The target was a corrinoid adenosyltransferase from Bacillota.

Target sequence: MKITTKTGDQGSTDVRNQRLEKDHPLIGTLGLIDEVMASFIYAQANYPEKLDEFKDRVQELVLMSAIVAGYKTIDAFKQELITNLETTIDAVQHLDLDWYYPFNDVYRATLNVLRTQVRKMERSIIATFKETTDYPIIRIYVNRLSDYIFALMNKV

Starting minibinder: GISAFNIMKLLRIALNFMDATGNDDEDEFFILMDLFREVETDEEAEEFLEMLQSMSPDEMKEYIESQ

Backbone model:
Amino acid sequence: MKITTKTGDQGSTDVRNQRLEKDHPLIGTLGLIDEVMASFIYAQANYPEKLDEFKDRVQELVLMSAIVAGYKTIDAFKQELITNLETTIDAVQHLDLDWYYPFNDVYRATLNVLRTQVRKMERSIIATFKETTDYPIIRIYVNRLSDYIFALMNKV
Amino acid sequence: GISAFNIMKLLRIALNFMDATGNDDEDEFFILMDLFREVETDEEAEEFLEMLQSMSPDEMKEYIESQ
Repeated sequence: MKITTKTGDQGSTDVRNQRLEKDHPLIGTLGLIDEVMASFIYAQANYPEKLDEFKDRVQELVLMSAIVAGYKTIDAFKQELITNLETTIDAVQHLDLDWYYPFNDVYRATLNVLRTQVRKMERSIIATFKETTDYPIIRIYVNRLSDYIFALMNKV
Repeated sequence: GISAFNIMKLLRIALNFMDATGNDDEDEFFILMDLFREVETDEEAEEFLEMLQSMSPDEMKEYIESQ
């Protein structure tokens, strides 16, 4: 059974059966997207001059959540959202980047917490796409998003 | 249509309801999602948000069951 509005009697179809077929990973993923948005906002509020761009990331995540939940079409999620992340990533790719733990550095520690939350969200999205519609452009975006945060941790 | 921001506000209400009820009945989450699909304008979404935000978890459960 397809789960679309307007299919035959989809509006009169047994909603409970449709929910049971698609429900568990989606709820968790929507919650993790909300959590990640909250963490972007937390970082921006603490470092508003350095992280003004996080306002755009939150708008992108709001759109992503609406698409994953099935209320907006993937057409709204444009390739330039990925390209914008890659600009930041590319700016640091020629540096000799060593992994480190940012003790005594609240700014980079905040970004590092956010980075790990983004990776948790990415895993949840991949799992959800196995049970629902797969959106490769979103998979790429969320994969870049953790690299983007890591790049910011390594900017001067 | 409705904006992604108003969609997200509606989804957050459904997520908060699940947290308040201990994630006990996922069917209620998806009933709310189906109700949200009937919302066609931001004006409708804002009215719906006002109504839902005034409800306790028990009132929301009662509302969902009446749908």

Every structure and outcome here comes from prediction, and no binding was measured.

The first candidate combined L15F and D27Q, and it ranked far lower than the starting design. Binder L15, in helix 1, had rested against target L30 and G31, while binder D27, in helix 2, had no consistent partner. The candidate could not be placed reliably on the target. A phenyl ring may be too bulky for that spot, but neither change was tested alone.

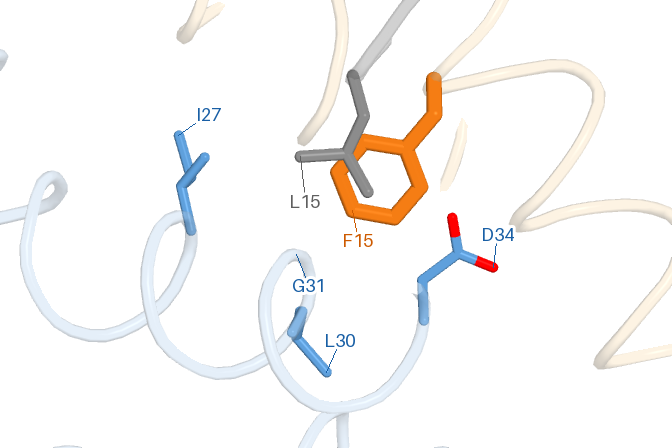
L15F beside target I27, L30, G31 and D34, with the old side chain gray, the new one orange and the target's residues blue. Only one of the repeated predictions is pictured each time, with dashes for its possible hydrogen bonds; the text follows the consensus of the predictions, so the two can differ.

E26Y, in helix 2, scored below the starting design. The glutamate had lain against target H24 and I27, close to the like charge of target D23. Tyrosine removed that charge, kept both contacts and added a hydrogen bond to the H24 backbone. These apparent gains leave the decline unexplained.

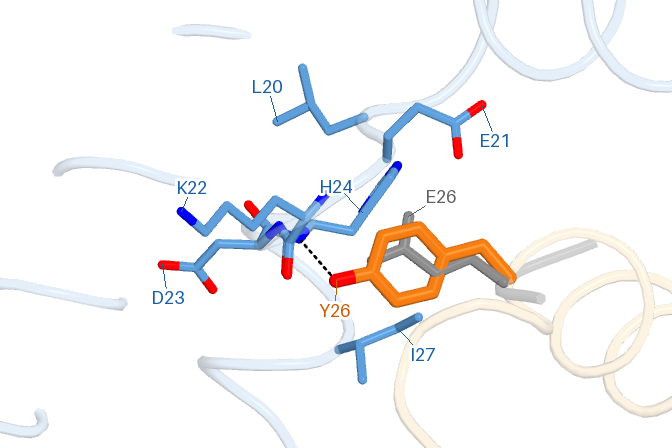
E26Y with target D23, H24 and I27.

Together, I31W and F36V were expected to hurt greatly. Both sat in helix 2, where I31 had no regular target contact and F36 leaned on target Y71. No dependable pose emerged. Valine may have been too short to replace the aromatic contact, though the bulky tryptophan could also have been responsible.

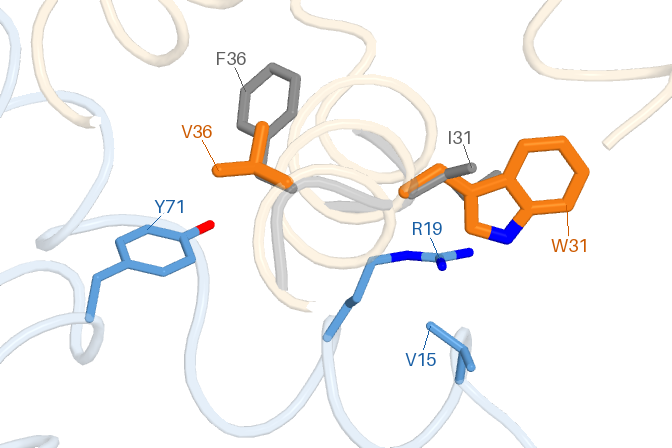
F36V and I31W with target V15, R19 and Y71.

A candidate carrying E26S and D27N ranked about level with the starting design, which was retained. Serine only grazed target L20, H24 and I27, while asparagine picked up a contact with target L20. Removing both acidic groups, including the one near target D23, brought no net benefit.

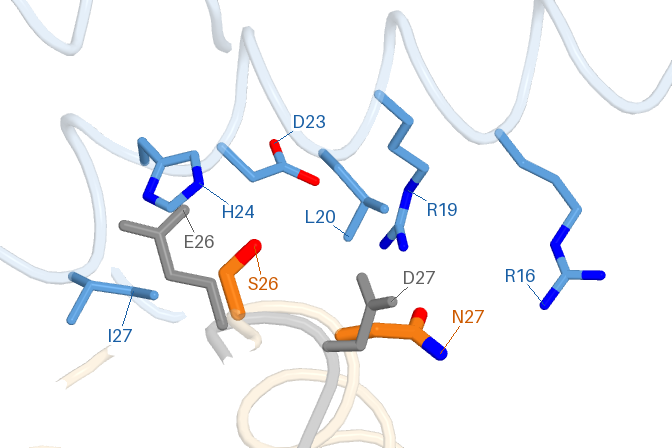
E26S and D27N with target L20, D23, H24 and I27.

Pairing F5P with L15W in helix 1 proved far inferior by the score. F5 had touched target Q59 and V62, and L15 had covered target L30 and G31, but the candidate's placement was uncertain. Proline lacks the backbone NH used in helical hydrogen bonds, and tryptophan is much larger than leucine, so either could have disrupted the fit.

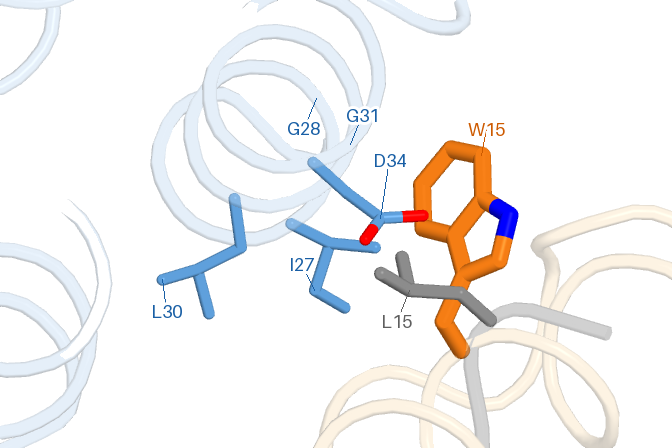
L15W with target I27, L30, G31 and D34.

With A4R and F36L, the design scored far below the start. The small A4 of helix 1 had sat against target V62, and F36 against target Y71. Because no reliable complex was predicted, the new side chains' contacts could not be judged.

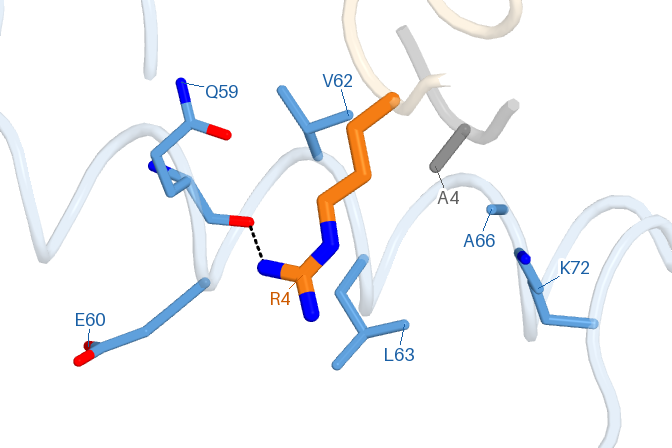
A4R with target Q59, V62, L63 and A66.

L15M was expected to hurt. Methionine kept the contact with target L30 but touched D34 in place of G31. Elsewhere, binder F29 lost target L30, and binder E26 no longer met target I27 or lay near D23. Leucine's compact, branched shape probably suited this site better than a longer or bulkier side chain.

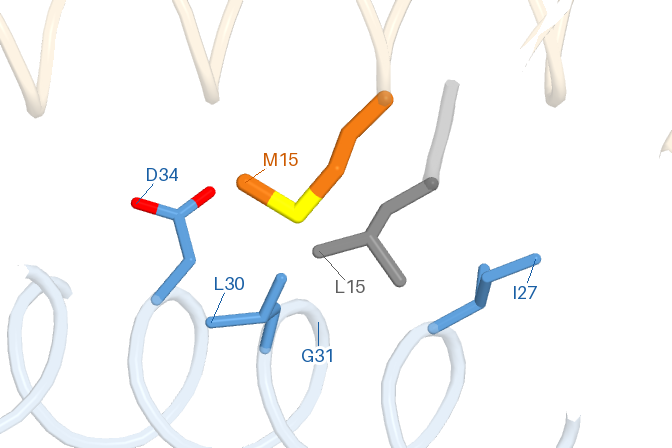
L15M with target I27, L30, G31 and D34.

The combination of R12A and F36H ranked much lower than the start. Alanine removed the helix 1 arginine that had formed a salt bridge with target D34, and histidine put a more polar ring where phenylalanine had met target Y71. The pose became unreliable, and either loss could have contributed.

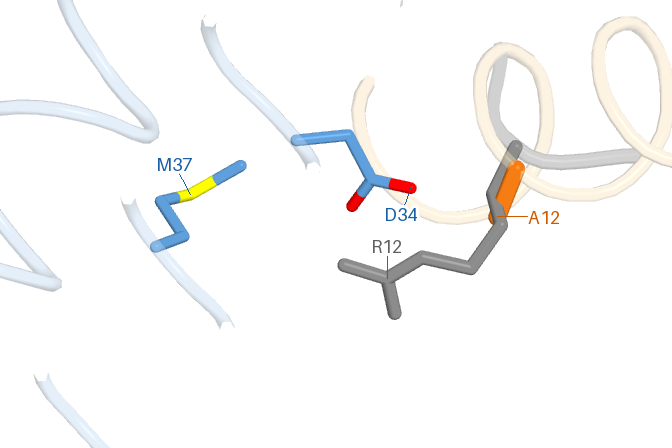
R12A with target D34 and M37.

On its own, F29A was inferior by the score, and by a wide margin. The phenyl ring in helix 2 had lain across target I27 and L30, and with only a methyl group there, the binder had no convincing placement. This single change suggested that covering those hydrophobic residues was central to the modelled interface.

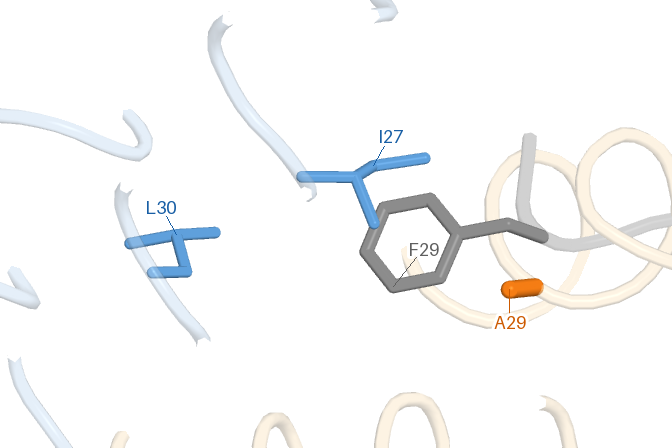
F29A with target I27 and L30.

A4R, now alone, scored below the starting design. Arginine kept target V62, reached L63 and hydrogen-bonded to the Q59 backbone. Binder L11 also gained target S65, and binder E26 was no longer close to target D23. The contacts did not account for the decline, though restraining a long, charged side chain on a hydrophobic patch may be costly. The larger fall with A4R and F36L suggested that F36L had added harm in that pair.

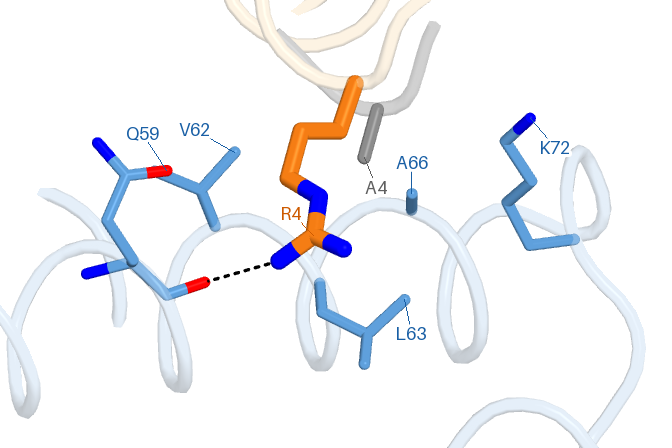
A4R with target Q59, V62 and L63.

The next candidate, I7M with E26K, ranked far lower than the start. I7, in helix 1, had nestled against target A66, Y71 and K72. Lysine at binder position 26 might have complemented target D23, but no trustworthy pose was found to show this, and the two effects could not be separated.

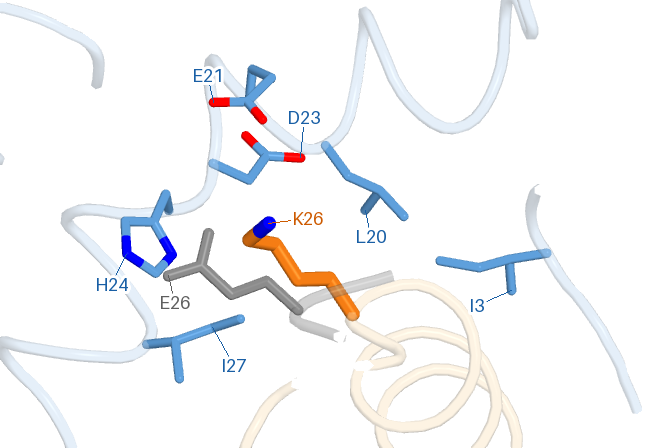
E26K with target E21, D23, H24 and I27.

F36W was inferior to the start by the score. Tryptophan still lay against target Y71, while binder A4 gained target L63 and binder E26 gained target K22. No lost contact explained the result, but the larger ring evidently offered no advantage over phenylalanine.

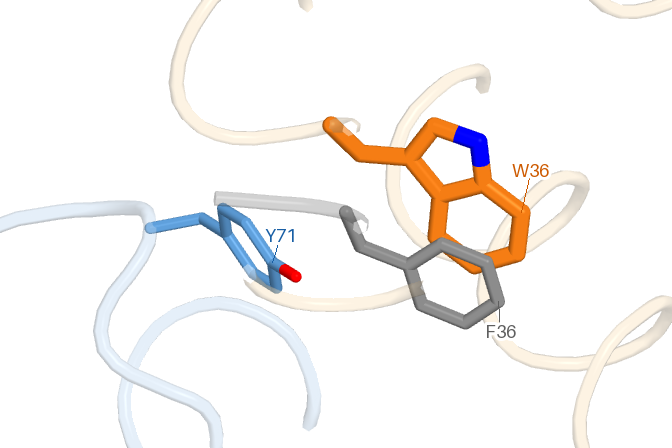
F36W with target Y71.

Changing helix 2 by M33Y was expected to hurt. Methionine had touched target L26, A69 and Y71, with its backbone hydrogen-bonded to Y71. Tyrosine kept all of this and added a hydrogen bond to the A69 backbone. Although binder A4 gained target L63, binder L11 lost target A69 and binder F30 lost target L26, suggesting that the ring crowded its neighbours.

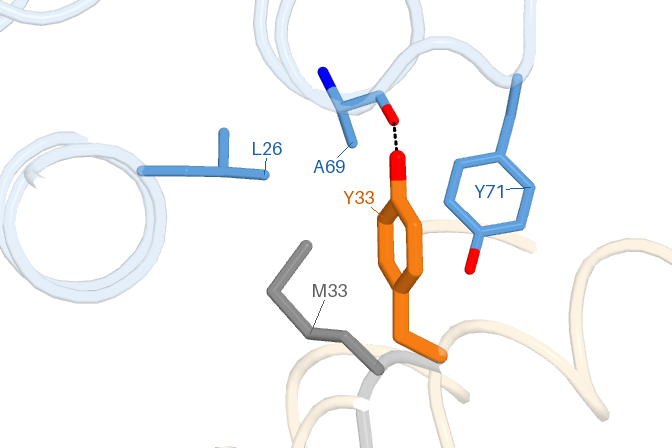
M33Y with target L26, A69 and Y71.

F30Y with M33L ranked higher than the start and became the best design so far. In helix 2, Y30 kept target L26 but gave up the I27 contact that phenylalanine had made. L33 retained its packing and backbone hydrogen bond with target Y71 while releasing L26 and A69. Binder L10 took over a contact with target Y71 from binder L11, which gained target S65, and binder E26 lost target H24. The shorter leucine may have let the helices settle better, but the credit belonged to the pair.

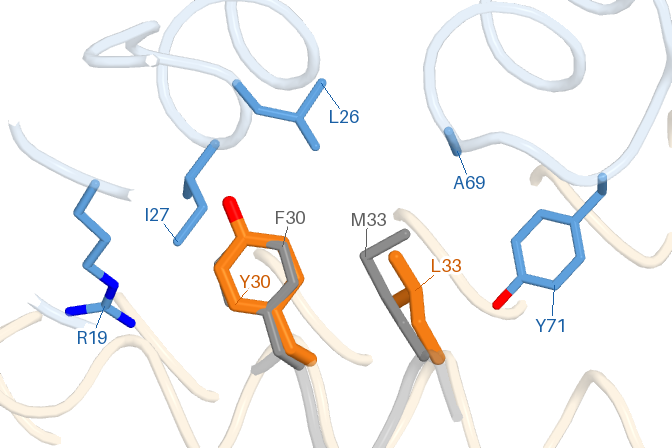
F30Y and M33L with target R19, L26, I27, A69 and Y71.

Added to that design, I2V scored above it and was carried forward. This residue, in the binder's N-terminal loop, made a backbone hydrogen bond to target K72 both before and after. The contacts therefore gave no reason for the gain.

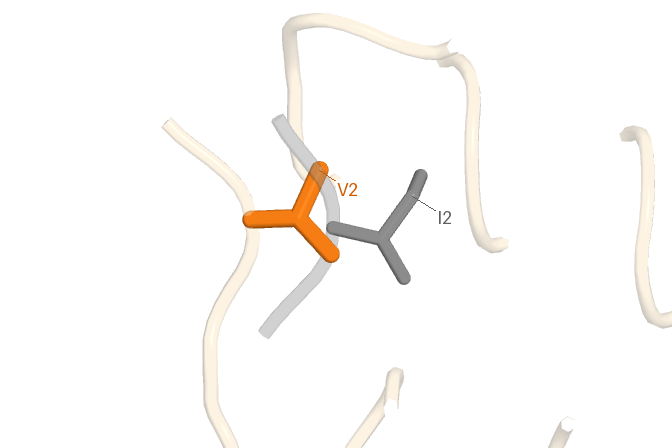
I2V, with no target residue close enough to be drawn.

F5E and P57V together were superior by the score to the best design so far, and both were kept. By then F5 only brushed target V62, as did the glutamate replacing it. Binder position 57, in helix 4, had no persistent target contact with either residue. The benefit may have come from within the binder, through a more polar surface or a more regular helix, but neither change was isolated.

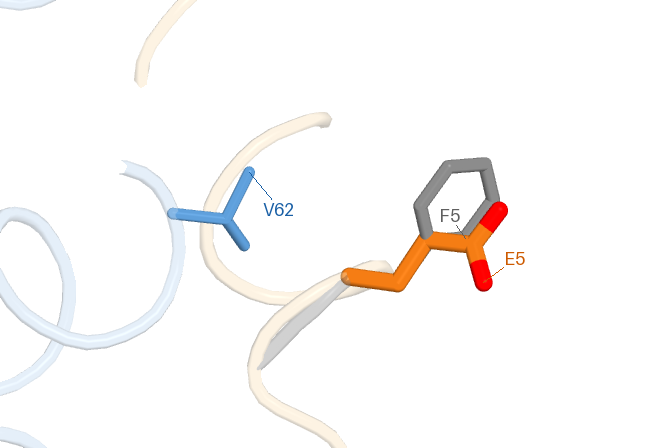
F5E with target V62.

D27E combined with R37S ranked lower than the best design so far. In that design, binder D27 had packed against target R16 and formed a salt bridge with it, whereas the longer glutamate touched target L20 instead. Binder R37, in helix 2, had lain on target Y71 and hydrogen-bonded to the backbones of A69 and G70, while serine merely skimmed target M1, K2 and Y71. Binder L11 also lost target L30. Giving up polar anchors at both ends of helix 2 plausibly explained the decline.

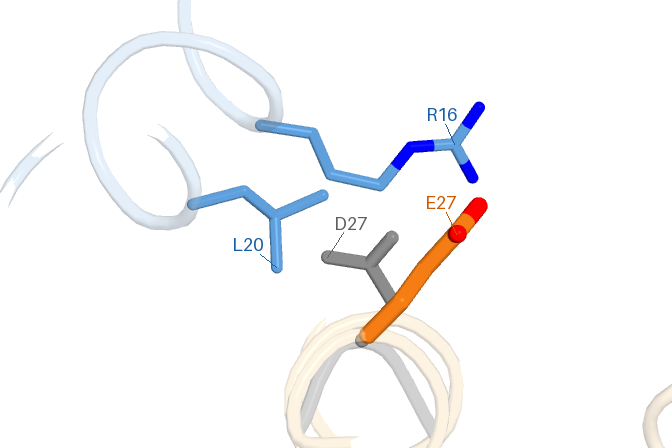
D27E with target R16 and L20.

The best design overall carried I2V, F5E, F30Y, M33L and P57V. It ranked far higher than the start, and its interface was predicted with confidence.

Final sequence: GVSAENIMKLLRIALNFMDATGNDDEDEFYILLDLFREVETDEEAEEFLEMLQSMSVDEMKEYIESQ

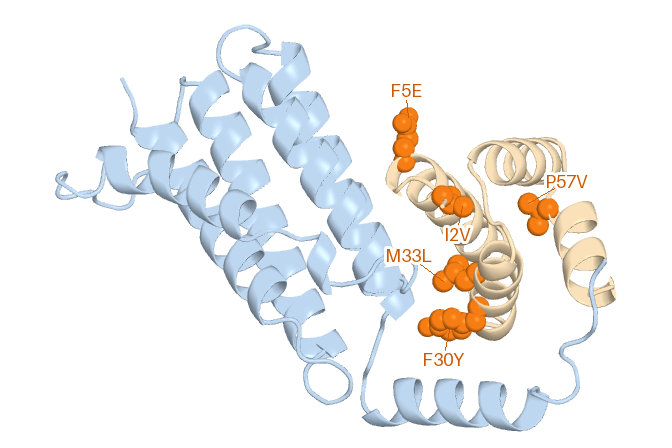
The final complex, with the target pale blue, the binder pale orange and the side chains that differ from the start as orange spheres.

For this target, the predictions favored hydrophobic side chains of well-matched size on binder helices 1 and 2. Binder F29 covered target I27 and L30, and leucine at 15 fitted against target L30 and G31. Binder I7, L10, L33 and F36 gathered around target Y71. Along helix 1, a small A4 met target V62, M8 reached target D34, M37 and V62, and L11 touched target L30, S65 and A69. Binder Y30 ended up against target R19 and I27. Of these, positions 4, 15, 29, 33 and 36 were probed by single changes, so the case for the others was less direct.

The favored design also paired binder R12 with target D34, and binder D25 and D27 with target R16. It used R37 to hydrogen-bond to the target backbone at A69 and G70, and the backbones of V2 and L33 to bond with target K72 and Y71, respectively. Binder position 5 did not need a ring.

The predictions argued against trimming F29 to alanine, replacing L15, or putting arginine at 4, tyrosine at 26 or 33, or tryptophan at 36. Removing R12 or R37 looked risky, although each was tried only alongside another change. An extra hydrogen bond was no guarantee of stronger predicted binding, since E26Y, A4R and M33Y each added one and still ranked lower.